# Editing a helical minibinder against a DUF1795 protein

A tyrosine sits on one strand of the target's sheet, its ring and hydroxyl offering both a greasy surface and a polar handle. It belongs to a DUF1795 domain-containing protein from Burkholderiales, whose site combines strands, a helix and several loops. The starting binder had 77 residues in three helices, with the second supplying most of the contacts. All structures and binding effects described here were predicted, and none were measured.

Target: MSENTAASSTEPAPRVGIHEGSIGLPPGYQDNTTNIFVPADLQNQPNLSIARDWLAEGETLTTYVDRQLGLLKARMPGHKLLARAPERLGSHQPEMSGERIEAQYKNGAQTIRQRQAAFLIGPKRALILTAASARPFDERFETLWRTWLDSFAPPASADGDAAPADA

Starting binder: STREELRRQLDEAMREVRRLEAEASAAAARGGPPSGFSQFLQHVLKDMALFANDEESLEEALRVHRDFIAAAKKEMQ

Predicted complex (target, then binder):
Amino acid sequence: MSENTAASSTEPAPRVGIHEGSIGLPPGYQDNTTNIFVPADLQNQPNLSIARDWLAEGETLTTYVDRQLGLLKARMPGHKLLARAPERLGSHQPEMSGERIEAQYKNGAQTIRQRQAAFLIGPKRALILTAASARPFDERFETLWRTWLDSFAPPASADGDAAPADA
Amino acid sequence: STREELRRQLDEAMREVRRLEAEASAAAARGGPPSGFSQFLQHVLKDMALFANDEESLEEALRVHRDFIAAAKKEMQ
């Protein structure tokens, strides 16, 4: 339809990453990307997910997590906070530090366990990794969680395999 | 049939949650106040629906999603 002749004075569209690369996001559109990784056996393996969120004006990561816990307690049946602790993301130095919560809630007769970890990836931008399970968290889960978070790698700076400082 | 109907209703509620989430996300990106559409909560709601597999769990998941929708609409007024 369009000949692309009208785009010369328009600011370049911001690019968003997708699994296959990147694509321009038209002005006025929101990127609401989430990642959902569903296991083959949901009764014995956790569901894993990644989301992005904005901190409210003046929030720290700690007060952001405080607000999230209030929302969860208000909405989830039988919600019980089991633990809150520091967490790290990635295995490179310096590692990213964040906060982790462990909680459970009722879904009918089922108790669902969850672990969520939040990290600042910008001044007001949080990355949230979540695992949920119909089973208690055991040593197999702990290994999976640690391996998953340690596998995080930030985007490559340029070409990913380029090392111009070596030249 | 009852299970199928509950799943259909839950899917409809999940679509409405996503619509409200998109609206709230746009407002927050423009510097608006924080909303009840936190990503901690949204992923828990989605997991709840994913794990629901019998009438009791489907009924509870549906109720929780509908209560959330009602509260979110009231907050956005």

Each candidate was made by editing the current lead, initially the starting binder, and was compared with it. Edited positions always belong to the binder. Edits came in pairs, so explanations favoring either one are inferences.

## S to Y at position 38, S to T at position 57

The modelled interface deteriorated sharply, and the candidate was dropped. Binder S38, in the loop before helix 2, had hydrogen-bonded to target Q68, whereas tyrosine found no stable partner. Nearby, binder F40 lost its backbone hydrogen bond to target Q116. Position 57, in helix 3, still touched target N107, so a bulky ring disturbing the loop is the likelier explanation.

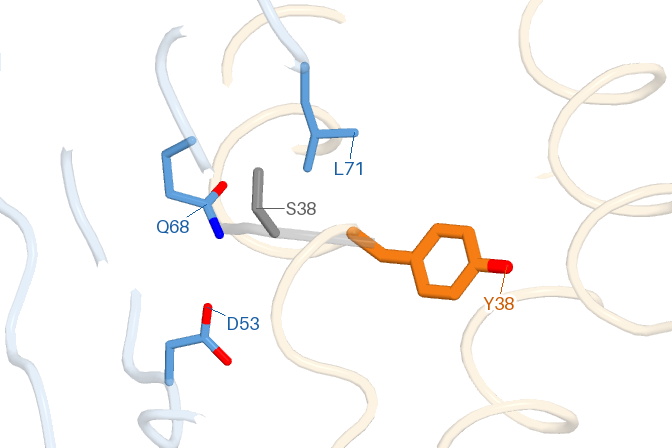
S to Y at binder position 38 near target D53, Q68 and L71, with the old side chain gray, the new one orange and target residues blue. Each close-up shows one of several predicted models, with close polar atoms joined by dashes; only those that persist from model to model count as bonds in the text.

## G to V at position 36, V to S at position 44

Predicted binding was greatly improved, and this candidate became the current lead. In helix 2, binder V44 had rested against target L72, M76 and Y105, the site's strand tyrosine. Serine kept the M76 contact and made a hydrogen bond to target Q114 and a backbone hydrogen bond with Y105. This partly polar spot seems to suit a small hydroxyl side chain. The new loop valine made no lasting target contact, though an indirect contribution is possible.

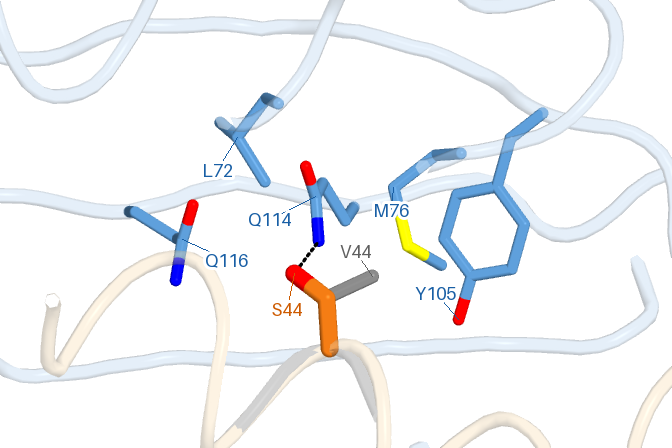
V to S at binder position 44, with target L72, M76, Y105, Q114 and Q116.

## F to L at position 37, F to M at position 51

This pair reduced predicted binding and was discarded. Binder loop position 37 only grazed the target with either residue. Binder F51, in helix 2, had spread across target L42, N47, I112, A132, S133 and A134, and methionine lost N47 and A134. A flexible chain probably covers this patch less well than a flat ring.

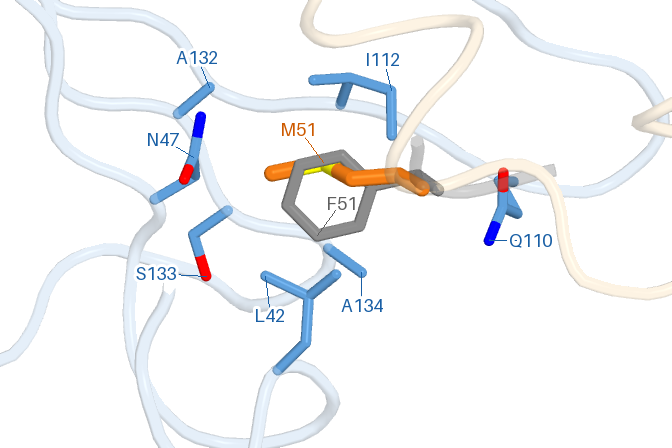
F to M at binder position 51, with target L42, N47, I112 and A134 among the residues drawn.

## A to K at position 29, A to Q at position 71

Predicted binding was essentially unchanged, so the current lead stayed. Lysine in helix 1 gave up alanine's contact with target Q30, while position 71 in helix 3 still only brushed target R75. Both positions appear peripheral.

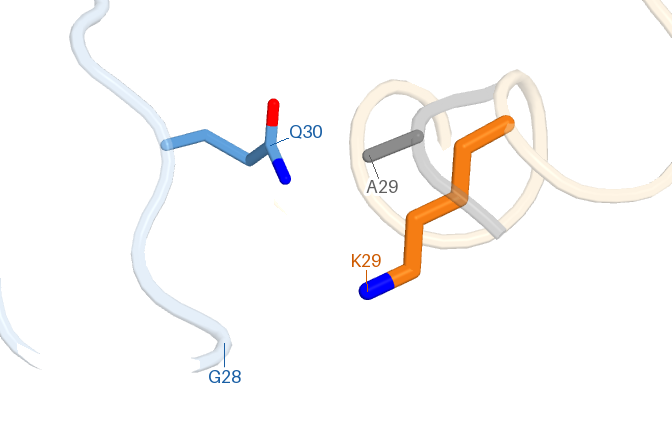
A to K at binder position 29, beside target G28 and Q30.

## S to T at position 44, L to S at position 45

The modelled interface deteriorated, and neither edit was kept. Threonine preserved serine's hydrogen bonds and added contact with target L72, while its helix 2 neighbor lost a faint touch on target M76. These contacts do not readily explain the decline. The extra methyl may crowd the site, or removing leucine may weaken the binder's own packing.

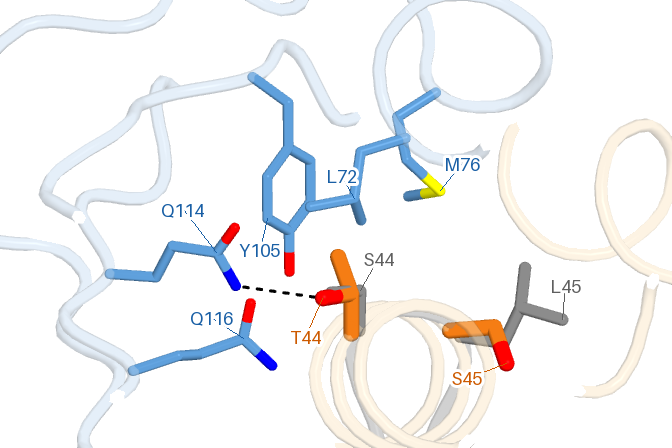
S to T at binder position 44 and L to S at position 45, with target L72, M76, Y105, Q114 and Q116.

## F to L at position 40, L to F at position 50

Predicted binding was reduced by these helix 2 edits, which were set aside. Binder F40 had filled a pocket between target helix residues Y64, Q68 and L72 and strand residues I101, Q116, A118 and I128. Leucine lost A118 and the backbone hydrogen bond with Q68, suggesting that it underfilled the pocket. Position 50 kept target L42 and N47, but binder F51 lost L42, so the added ring may share the blame.

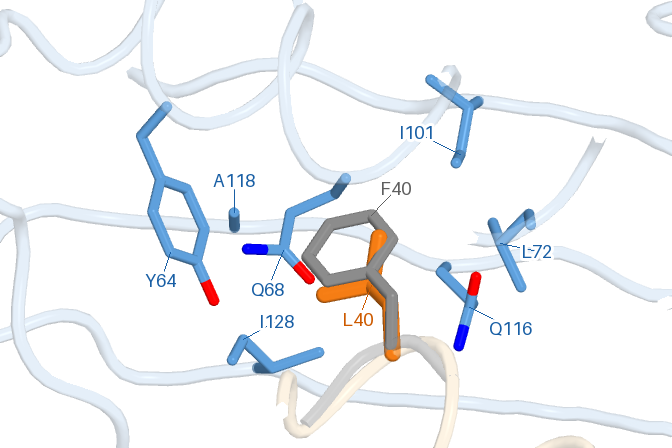
F to L at binder position 40, amid target Y64, Q68, L72, I101, Q116, A118 and I128.

## L to R at position 41, E to H at position 56

A large drop in predicted binding ruled this candidate out. Binder L41, in helix 2, had lain against target L72, R75 and M76. Arginine kept those contacts and hydrogen-bonded to the backbone of target L71, but brought positive charge close to R75. Repulsion plausibly outweighed the new bond. In helix 3, histidine also lost glutamate's contact with target A109.

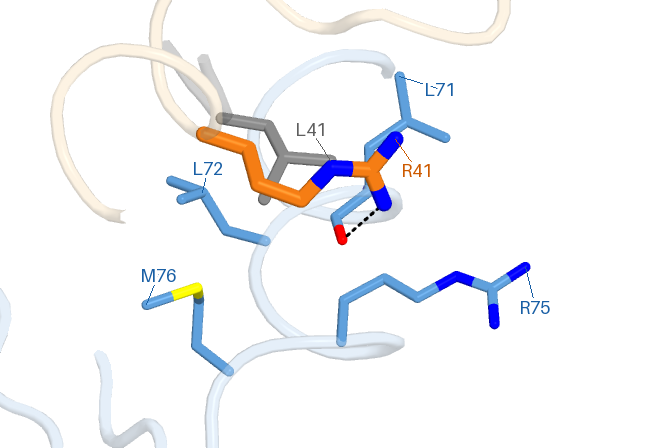
L to R at binder position 41, with target L71, L72, R75 and M76.

## S to V at position 44, E to S at position 60

The modelled interface deteriorated, leaving the current lead in place. Restoring valine recovered contact with target L72 but removed the hydrogen bonds with Y105 and Q114, consistent with a preference for serine. In helix 3, the shortened residue 60 still bonded to the backbone of target G108 but no longer reached P77, which may also have mattered.

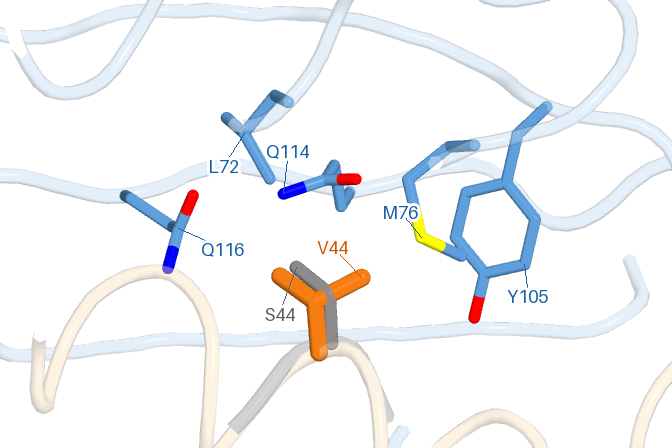
S to V at binder position 44, with target L72, M76, Y105, Q114 and Q116.

## F to Y at position 37, F to V at position 51

Predicted binding was strongly reduced, and the pair was rejected. Tyrosine merely skimmed target R67 and L71. Valine at position 51 retained only target I112 and the backbone hydrogen bond with Q110. Together with the methionine candidate, this suggests that the less of this patch the binder covers, the worse it fares.

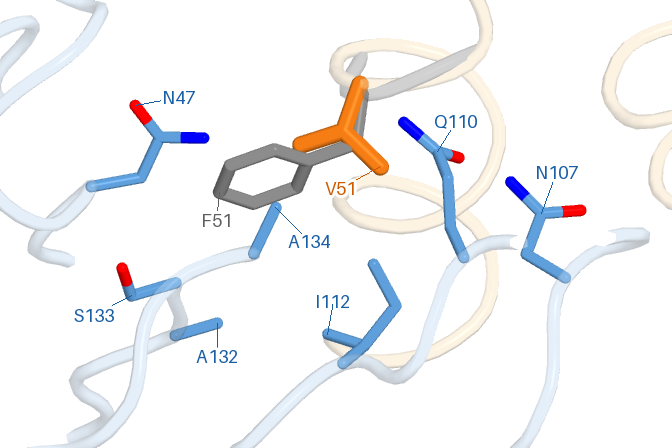
F to V at binder position 51, with target N47, Q110, I112 and A132 among the residues drawn.

## D to H at position 67, A to W at position 71

These helix 3 edits left predicted binding about level and were not adopted. Both original residues had hardly reached target R75. Histidine gained a backbone hydrogen bond with it, and tryptophan leaned on target L71 and R75, but binder E60 lost its bond to target G108. Extra contact at the rim brought no evident net benefit.

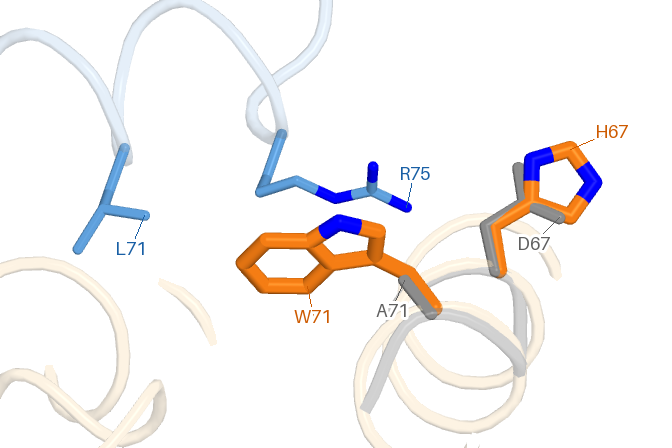
A to W at binder position 71 and D to H at position 67, near target L71 and R75.

## F to T at position 40, A to K at position 52

The modelled interface deteriorated severely, and the candidate was abandoned. It could not be placed reliably on the target, so its contacts are unknown. Binder loop residue A52 had only grazed target N107 and Q110, whereas F40 had filled the pocket between helix and sheet. Putting a small polar residue in that largely hydrophobic space is the more probable cause.

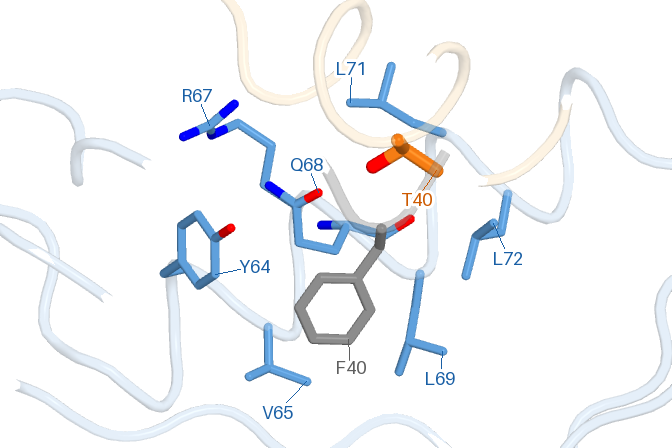
F to T at binder position 40, laid onto the earlier design's pose, with target Y64, Q68 and L72 among the residues drawn.

## S to G at position 38, H to Q at position 43

Predicted binding was improved, making this candidate the current lead. Glycine gave up serine's hydrogen bond to target Q68, but binder Q39 gained a backbone hydrogen bond with that residue. Binder F40 also reached target V65, and binder L41 reached target L71. A more flexible loop may have let helix 2 settle closer, which would also fit the poor result with tyrosine. Within that helix, glutamine kept histidine's hydrogen bond to target S49 and contact with A51, while losing T34.

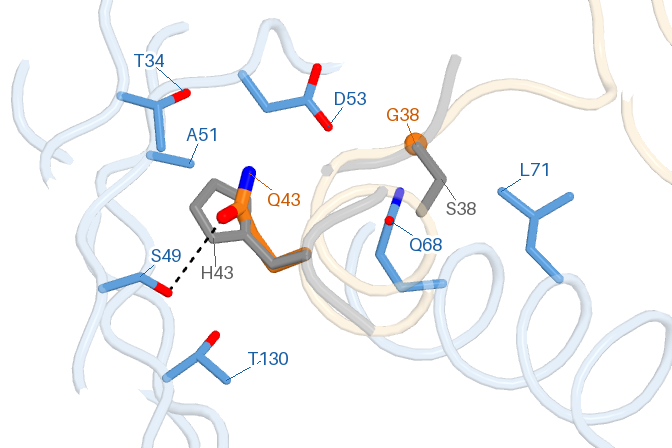
H to Q at binder position 43 and S to G at position 38, with target T34, S49, A51 and Q68 among the residues drawn.

## S to L at position 44, S to D at position 57

Predicted binding fell steeply, so both edits were discarded. Leucine touched target M76, Y105 and Q114 without serine's hydrogen bonds, and binder F40 and L41 lost some contacts with the target helix. The larger side chain may have wedged the surfaces apart. Aspartate also loosened position 57's contact with target N107.

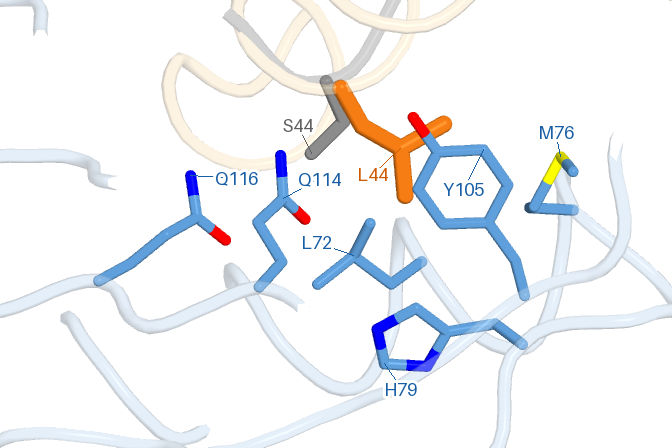
S to L at binder position 44, with target M76, Y105 and Q114 among the residues drawn.

## S to D at position 25, D to N at position 47

No clear change in predicted binding followed, and the current lead stood. In helix 1, aspartate traded serine's hydrogen bond to target N32 for a backbone hydrogen bond with Q30. In helix 2, asparagine kept the bond to target N47 and added one to Q114. Negative charge therefore seems dispensable at binder position 47.

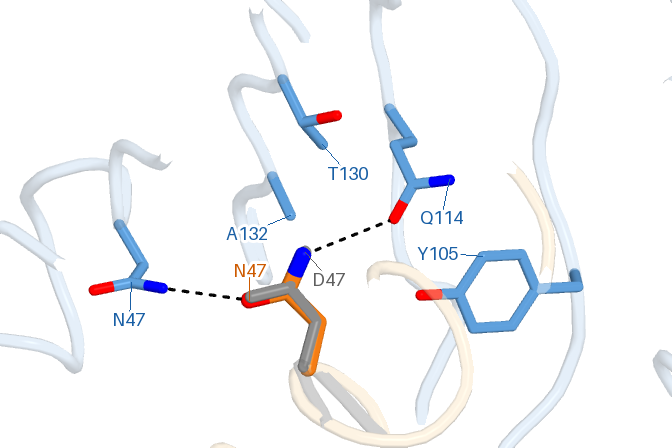
D to N at binder position 47, with target N47, Y105, Q114, T130 and A132.

## S to D at position 25, K to F at position 46

The modelled interface held steady, and the candidate was not carried forward. This time aspartate kept the hydrogen bond to target N32 but lost contact with Q30. In helix 2, phenylalanine exchanged lysine's slight touch on target T34 for contact with I36, without apparent net gain.

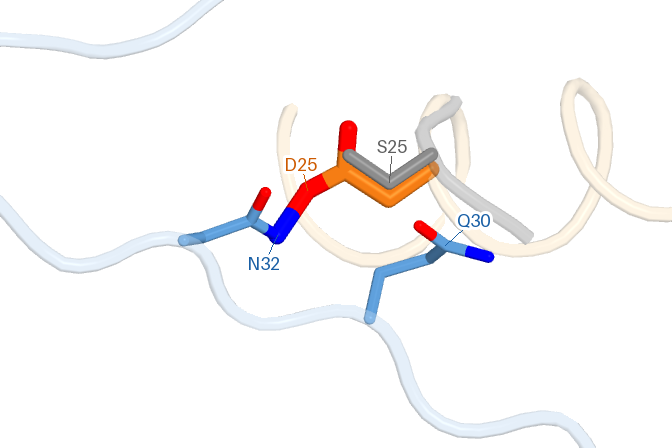
S to D at binder position 25, beside target Q30 and N32.

## V to E at position 36, E to T at position 60

Predicted binding was about the same, and the current lead was retained. Where the loop valine had grazed target L71, glutamate formed a salt bridge with R75. Threonine preserved the bond to the backbone of target G108 and touched N107 instead of P77. Exposed salt bridges compete with water, which may explain why this one brought no visible advantage.

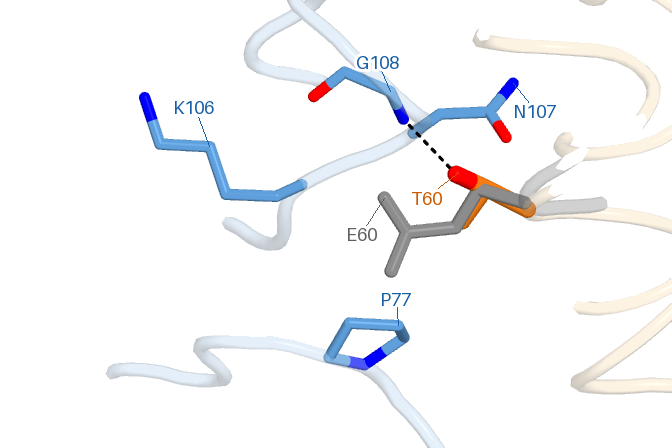
E to T at binder position 60, with target P77, K106, N107 and G108.

## The best design and what the target wants

The best design combined G to V at position 36, S to G at position 38, H to Q at position 43 and V to S at position 44. Its predicted binding was greatly improved over the start, and its interface was modelled with confidence.

Final binder: STREELRRQLDEAMREVRRLEAEASAAAARGGPPSVFGQFLQQSLKDMALFANDEESLEEALRVHRDFIAAAKKEMQ

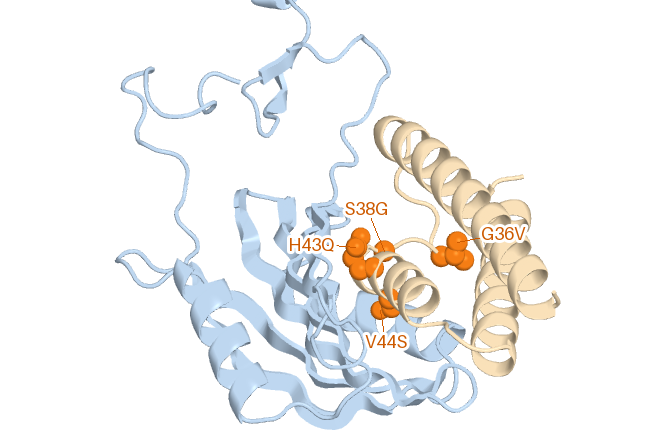
The whole final complex, with the target pale blue, the binder pale orange and side chains that differ from the start as orange spheres.

The predictions favor an interface carried by helix 2, with phenylalanines at binder position 40, in the pocket between helix and sheet, and position 51, on the patch around target I112. Between them, they favor leucine at position 41 and a small serine at position 44, bonding with target Y105 and Q114. Glycine at position 38 helped in combination with glutamine at position 43, which bonded to target S49. Position 47 accepted aspartate or asparagine as a partner for target N47.

Although no edit was tested alone, the predictions argue against shrinking either phenylalanine, adding bulk at positions 38 or 44, or placing positive charge beside target R75. Both candidates that replaced binder S57 also fared badly, though their other edits may explain this. New contacts around the rim offered little predicted gain.